# Variants of a minibinder against mRNA interferase YafQ

The target is mRNA interferase YafQ from Gammaproteobacteria.

Target sequence: MKKISVSNQCKRDIRSHYLQLITPEWAEVLHTLCQGLPLPERYRDYALSGDLQGLRDCHVKPDLVLLYRRGEKAIELVRLGSHSELGIG

Starting binder sequence: NSELEKIFLREFGPKLGKIYYKAYKALSKFLLEKVEELKKKGYSKEEAIKKAMEYFNHILEAIKLEGIKEAEKNVKKGKKFILEELKKQ

A model of the two together, with the target as the first chain:
């Protein structure tokens, strides 16, 4: 079971989205990632490229995006937010 | 109103208490479904509850890394409720 680490910016993102984290979707995403398992297709988990290489994008909900990294011993949460908040889509 | 809803309304006021109540109710339903799935795979009730609660513990771990003490206190109360609900089955 991998550990969770959280970037400084993602700490603020989590604080802003706290109620959306008390949800089945967040529970399933974190649990699955910490097991080192692929996410179900409904979360639309993709590797990013270019300047964002090494990051993955998944949709916890249609407009709640998690940007994260897979480490050997930890899942690093990089950003969490809507497309608008993250400047994407 | 359920006894749980009354507790959250008392602790957090009418708006936020209702929101937390709905969130933990939905999460307990999700976790109960996980318990039933695990029991069908041959796990005992106690083992199934322990494994289902791993989903919830990942939520708590992410929140604790934030250092949001009020949120951590809230989630620990929600954990107790969820555990009691799962054990009733």
């Amino acid at each position: 079971m991998k550990k969770i680490s959280v970037s400084n910016q993602c700490k603020r993102d989590i604080r802003s989205h706290y109620l959306q984290l008390i949800t089945p979707e967040w529970a399933e995403v974190l649990h699955t990632l910490c097991q080192g398992l692929p996410l179900p297709e409904r979360y639309r988990d993709y590797a990013l490229s270019g300047d964002l290489q090494g990051l993955r994008d998944c949709h916890v909900k249609p407009d709640l995006v998690l940007l994260y990294r897979r480490g050997e011993k930890a899942i690093e949460l990089v950003r969490l937010g809507s497309h608008s908040e993250l400047g994407i889509g | 109103n359920s006894e749980l809803e009354k507790i959250f309304l008392r602790e957090f006021g009418p708006k936020l208490g209702k929101i937390y109540y709905k969130a933990y109710k939905a999460l307990s339903k999700f976790l109960l479904e996980k318990v039933e799935e695990l029991k069908k795979k041959g796990y005992s009730k106690e083992e199934a509850i322990k494994k289902a609660m791993e989903y919830f513990n990942h939520i708590l771990e992410a929140i604790k890394l934030e250092g949001i003490k009020e949120a951590e206190k809230n989630v620990k109360k929600g954990k107790k409720f969820i555990l009691e609900e799962l054990k009733k089955q």

All structures and outcomes described here are computed predictions, not laboratory measurements.

Trial 1. The swap H58F, in binder helix 3, comes out about level with the starting design, which remains the parent sequence. Binder His58 lies against target Met1, Leu30, His31 and Cys34 and hydrogen-bonds to His31. Phenylalanine keeps these neighbours but cannot form the bond, and binder Glu66 also loses contact with target Ile14. A ring that fills this site may matter more than the hydrogen bond.

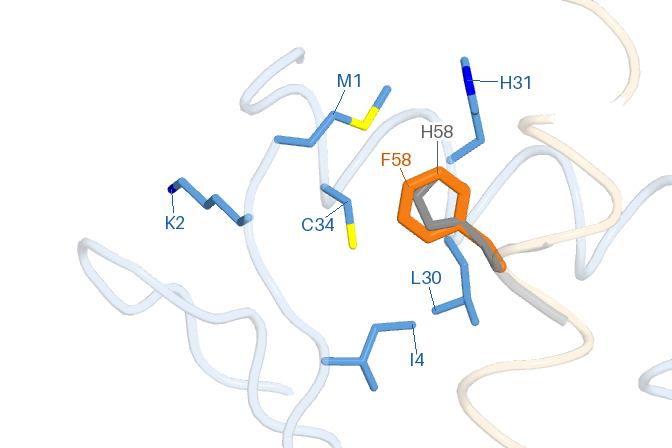
H58F beside target Met1, Leu30, His31 and Cys34, with the old side chain in gray, the new one in orange and target residues in blue. Throughout, dashed lines are the polar contacts of just the one model drawn; the discussion ignores those that don't recur across predictions.

Trial 2. Together, A26S in helix 2 and E54S and Y55L in helix 3 come out behind in the prediction. Binder positions 26 and 54 only graze the target before and after. Binder Tyr55 spans target Ala27, Glu28 and His31, whereas leucine misses Glu28. That shorter reach is a plausible cause, although the swaps are not separated.

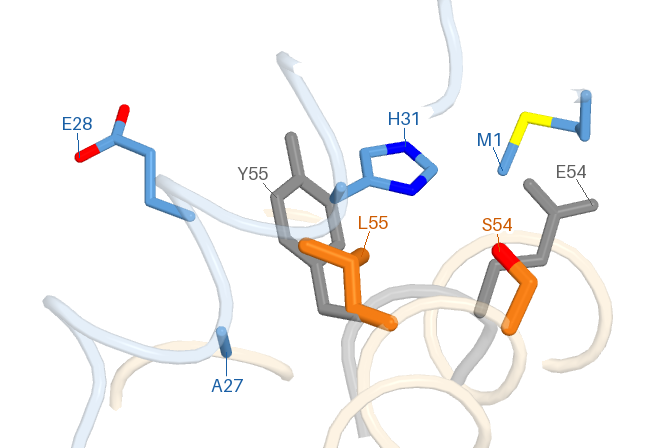
Y55L and E54S with target Met1, Ala27, Glu28 and His31.

Trial 3. F30N in helix 2 and I68E in the loop after helix 3 put the design far behind. In the parent sequence, Phe30 rests on target Pro24 and Glu28, and Ile68 on target Arg15. Both swaps replace a hydrophobic contact residue with a polar one. The variant has no reliable predicted placement, so there is no evidence that the new glutamate pairs with Arg15.

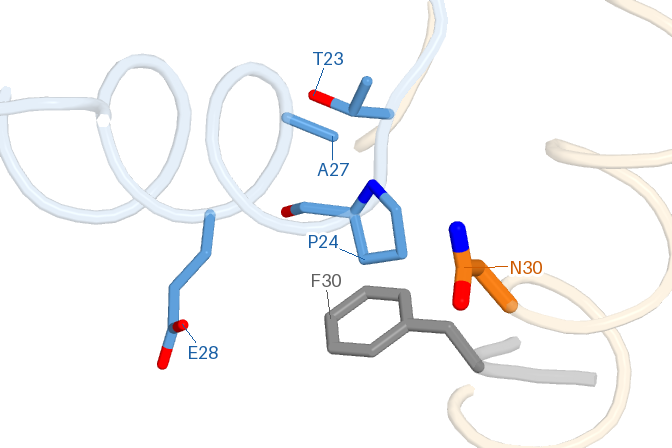
F30N with target Thr23, Pro24, Ala27 and Glu28.

Trial 4. F30M alone comes out far behind in the prediction. Methionine is hydrophobic, yet the binder can no longer be placed with confidence. This suggests that target Pro24 and Glu28 suit the flat, rigid face of an aromatic ring better than a flexible chain.

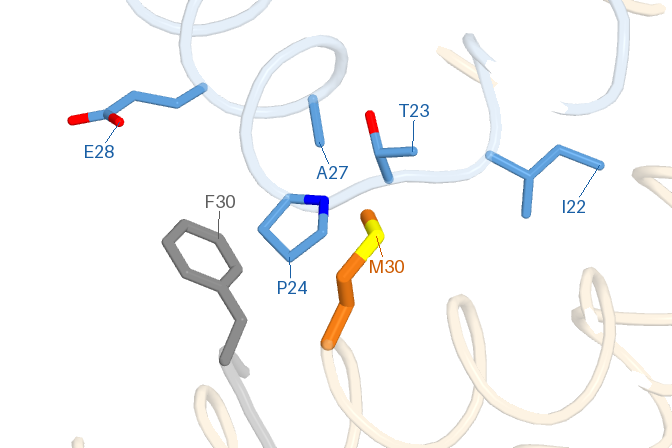
F30M near target Pro24, Ala27 and Glu28.

Trial 5. With Y55V, the design falls far behind the parent sequence. Its position on the target becomes uncertain. Valine is probably too short to cover target Ala27, Glu28 and His31 as tyrosine does, and its branching near the backbone is also less favorable in a helix.

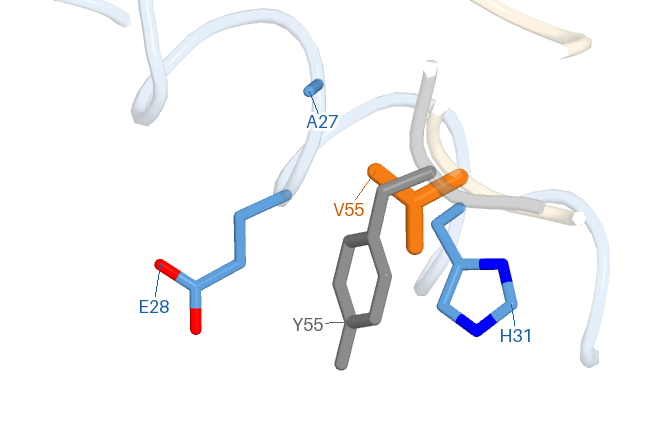
Y55V with target Ala27, Glu28 and His31.

Trial 6. The combination of L27T, Y55F and E61I comes out far behind. Beforehand, binder Leu27 in helix 2 contacts target Pro24, while Glu61 in helix 3 only brushes target Ile4. The variant gives no dependable complex. Phenylalanine preserves the ring at position 55, but the accompanying swaps prevent any conclusion about the tyrosine hydroxyl.

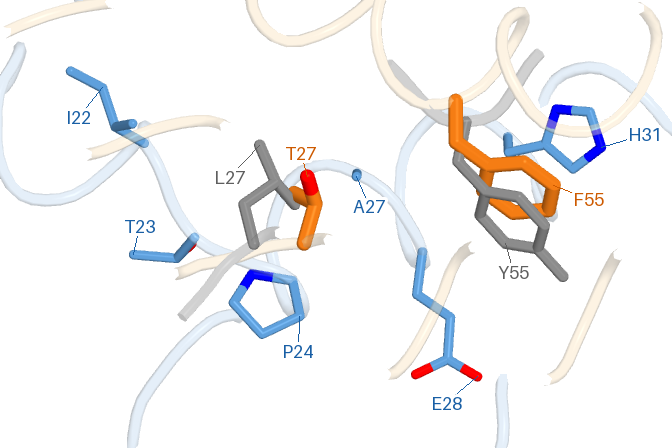
Y55F and L27T near target Pro24, Ala27, Glu28 and His31.

Trial 7. Pairing F30M with Y55Q leaves the design far behind in the prediction. Both binder rings that contact target Glu28 are removed, and no convincing arrangement emerges. Since F30M is very costly alone, the effect of glutamine cannot be read separately.

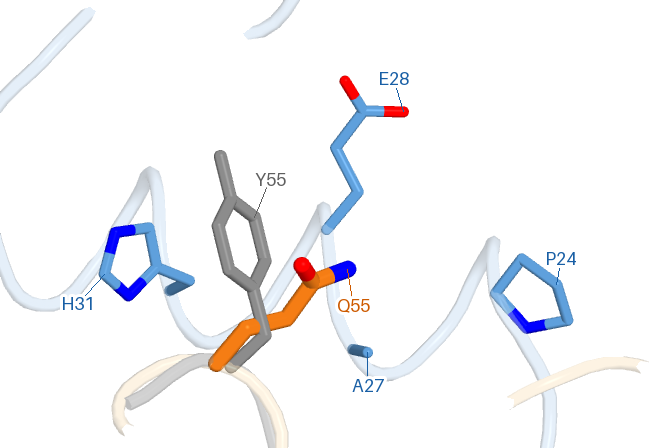
Y55Q, with the variant laid onto the earlier design's pose, near target Ala27, Glu28 and His31.

Trial 8. A variant carrying Y24M, Y55K and I68N comes out far behind. It replaces the binder side chains that meet target Ile22 (Tyr24, in helix 2), the patch around target Ala27 (Tyr55) and target Arg15 (Ile68). The new contacts cannot be assigned reliably, although loss of nonpolar packing at several sites is a reasonable explanation.

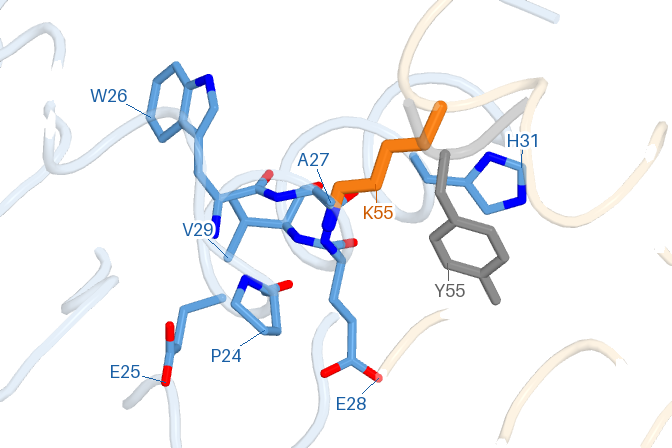
Y55K, with the variant superposed on the earlier design's pose, near target Pro24, Ala27, Glu28 and His31.

Trial 9. L65F in helix 3 and V75W in helix 4 come out far ahead in the prediction, and both enter the parent sequence. Binder Leu65 contacts target Ile4, whereas Phe65 lies against target Lys11 and Ile14. Binder Trp75 keeps valine's contact with target Tyr18 and extends to Ile22. Binder Glu61 also gains a hydrogen bond to the backbone of target Ile4. The larger rings probably bury more nonpolar surface, but neither swap can be credited alone.

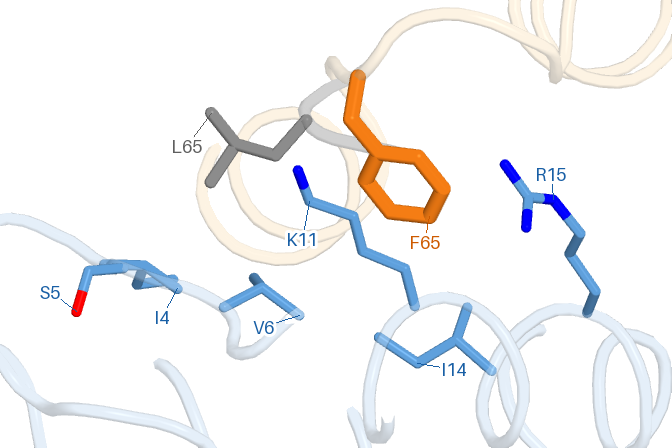
L65F among target Ile4, Val6, Lys11 and Ile14.

Trial 10. A23W, in helix 2, lands far behind the new parent sequence. Binder Ala23 sits directly against target Ile22, and with tryptophan there the complex is no longer confidently predicted. Where a methyl group already reaches the target, an indole ring probably has no room.

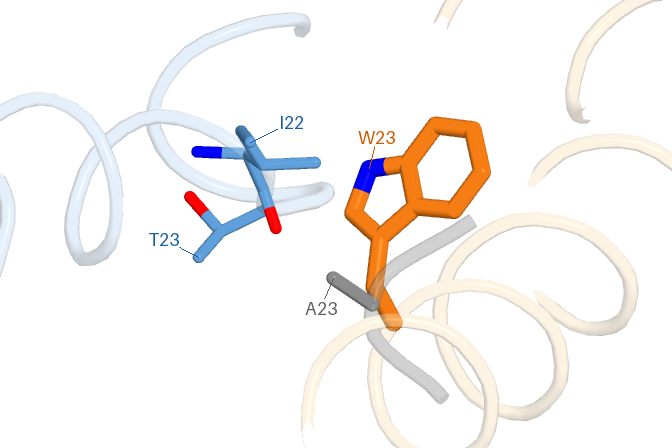
A23W with target Ile22 and Thr23.

Trial 11. The prediction puts Y24Q with F30M far behind. These swaps remove the binder rings resting on target Ile22 and Pro24, respectively, and leave the docking uncertain. The result agrees with trial 4 but does not isolate position 24.

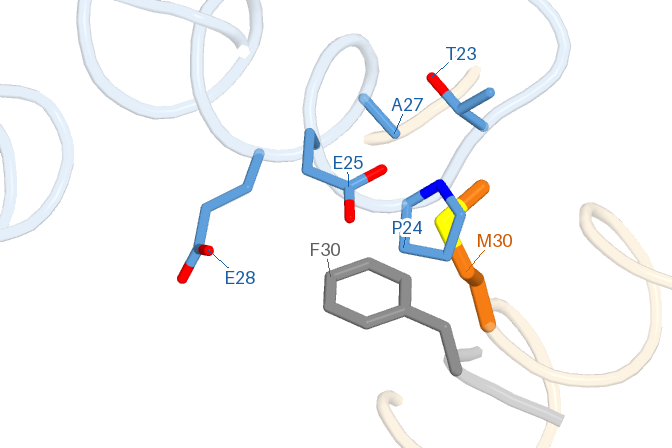
F30M, with the variant laid onto the earlier design's pose, near target Thr23, Pro24 and Glu28.

Trial 12. A62S, in helix 3, comes out ahead and is carried forward. Binder Ala62 contacts target Ile4, while serine lies against target Trp26 and hydrogen-bonds to it. The gain belongs to this single swap, most likely because the hydroxyl gives the indole a polar partner while adding little bulk.

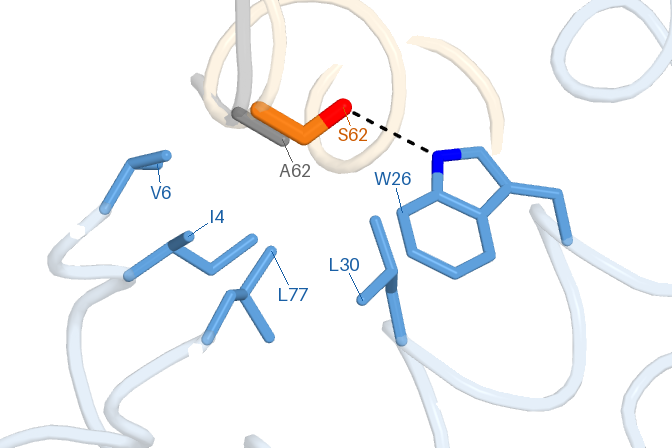
A62S among target Ile4, Val6, Trp26 and Leu30.

Trial 13. Y55I, H58K and A71I together fall behind in the prediction. Binder Ile55 keeps target Ala27 and His31 but loses Glu28. Binder Lys58 gives up target Leu30 and His31 and bonds instead to the backbone of target Lys2. In helix 4, Ile71 still touches target Tyr18 but lacks alanine's backbone hydrogen bond to it. New contacts from binder Ile63 to target Ile14 and Leu21, and a bond from binder Asn74 to Tyr18, apparently do not compensate.

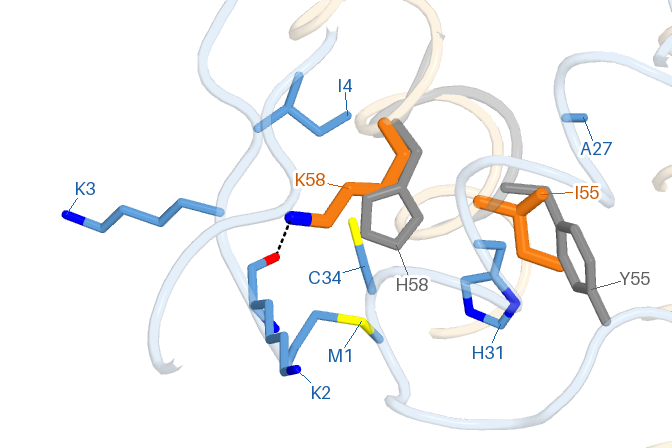
H58K and Y55I near target Met1, Lys2, Ala27, His31 and Cys34.

Trial 14. With H58Q, F65E and N74K, the design comes out behind. Binder Gln58 retains only target His31 and Cys34, without the hydrogen bond. Binder Glu65 loses target Ile14 and scarcely reaches Lys11 despite their opposite charges, and position 74, already marginal, makes no stable contact. Binder Ser62 also parts from target Trp26. These losses seem to outweigh packing gained elsewhere, such as binder Ile59 on target Leu21.

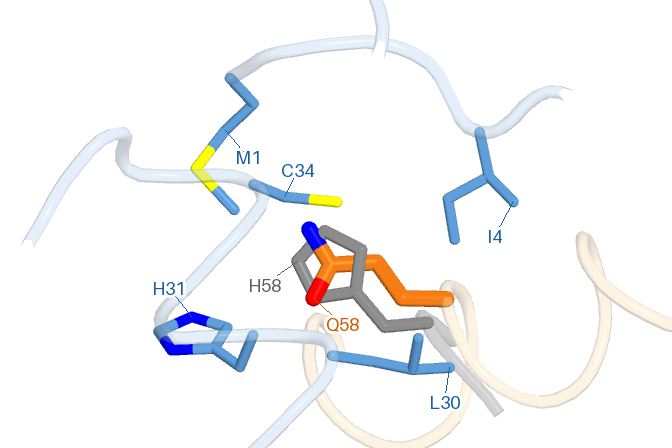
H58Q with target Met1, Ile4, Leu30, His31 and Cys34.

Trial 15. Y24W and Y55S finish far behind the parent sequence. Binder Trp24 preserves the contact with target Ile22, but Ser55 only skims target Met1 and His31. Binder Glu61 and Ile63 lose target Ile4 and Tyr18, respectively, although helix 2 gains some packing. Given trial 5, the small side chain at position 55 is the likelier cause.

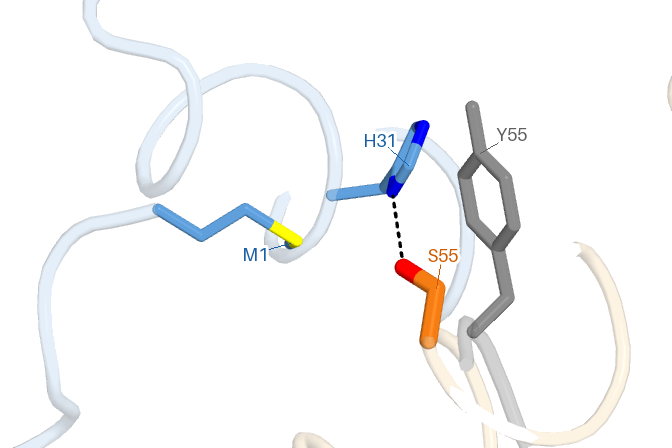
Y55S, with the old binder laid onto the new pose, near target Met1 and His31.

Trial 16. The swaps I19V, Y24V and I68W come out far behind in the prediction. In binder helix 2, Val19 loses target Leu19 and Val24 hardly reaches target Ile22. Binder Trp68 spreads over target Ile14, Arg15 and Tyr18, where isoleucine only grazes Arg15, while binder Ile63 loses Tyr18. The added loop contacts apparently cannot offset the shortened side chains, though tryptophan could carry a cost of its own.

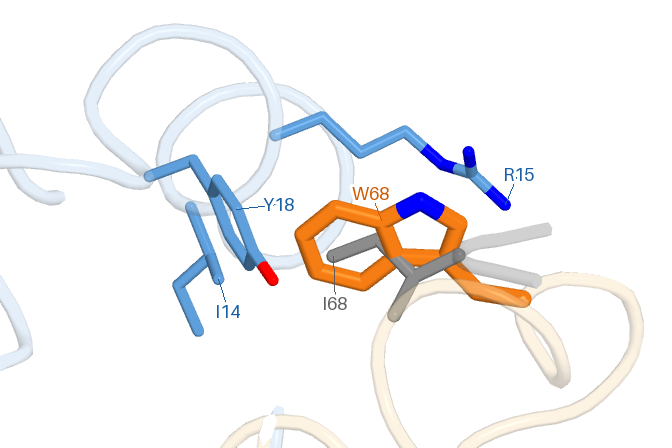
I68W with target Ile14, Arg15 and Tyr18.

Trial 17. E54F, I59F and E66A, all in helix 3, come out ahead and join the parent sequence. Binder Phe54 rests on target Met1 and His31, which glutamate only brushes. Binder Phe59 keeps target Ala27 and exchanges Trp26 for Ile22. Binder Glu66 has by now only a glancing contact with target Arg15, whereas Ala66 meets target Ile14 and makes a backbone hydrogen bond to Arg15. Helix 2 gains contacts with target Thr23 and Pro24, but binder Ile19 and Tyr24 lose their packing and Glu61 its hydrogen bond. Replacing underused charges with nonpolar surface may explain the gain, which belongs to the swaps as a set.

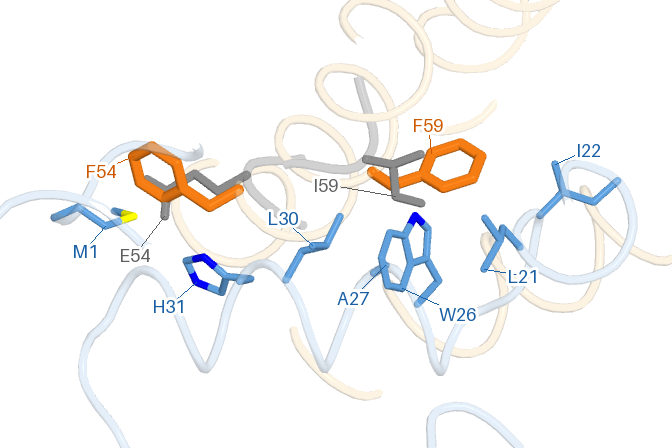
I59F and E54F near target Met1, Ile22, Trp26, Ala27 and His31.

Trial 18. K51H, in helix 3, is roughly even with the parent sequence and is not retained. Both lysine and histidine make only marginal contact with target His31, consistent with a position at the rim of the interface.

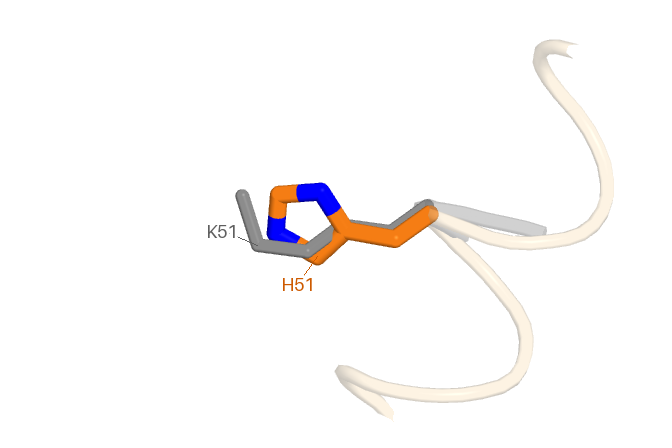
K51H, with no target residue close enough to be drawn.

The best design is that of trial 17, which carries E54F, I59F, A62S, L65F, E66A and V75W. It comes out far ahead of the starting design, with a confidently predicted interface.

Final binder sequence: NSELEKIFLREFGPKLGKIYYKAYKALSKFLLEKVEELKKKGYSKEEAIKKAMFYFNHFLESIKFAGIKEAEKNWKKGKKFILEELKKQ

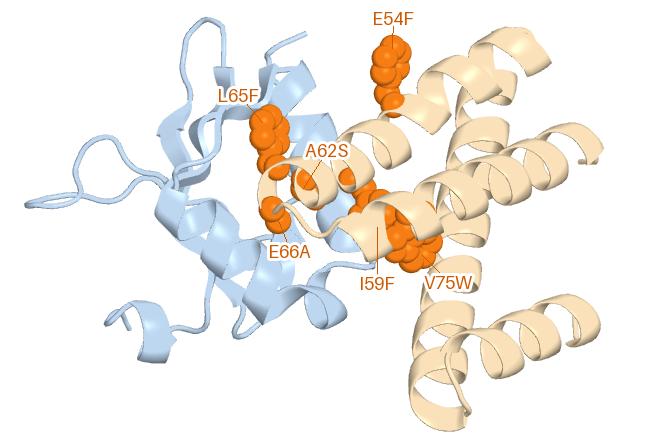
The final complex, with the target in pale blue, the binder in pale orange and side chains that differ from the start as orange spheres.

Against YafQ, the predictions favor a largely nonpolar binder face rich in aromatic rings. Single swaps support Phe30 over target Pro24 and Glu28, and Tyr55 over target Ala27, Glu28 and His31. They also favor small residues at two sites: Ala23 against target Ile22, and Ser62 with its hydrogen bond to target Trp26. Binder position 58 accepts either histidine or phenylalanine beside target Leu30, His31 and Cys34.

Other preferences rest on grouped swaps. Binder Phe65 and Trp75 are favored as a pair. In the final model, the former lies on target Ile4 and Val6, while the latter contacts target Ile22 and hydrogen-bonds to Tyr18. Binder Phe54, Phe59 and Ala66 are likewise favored together.

The predictions argue most clearly against methionine at binder position 30, valine at 55 and tryptophan at 23. Every variant lacking Phe30 or Tyr55 falls behind, as do the combinations that put a flexible polar chain at 58 or shorten both 19 and 24. New contacts appear to help only when the central aromatic packing is preserved.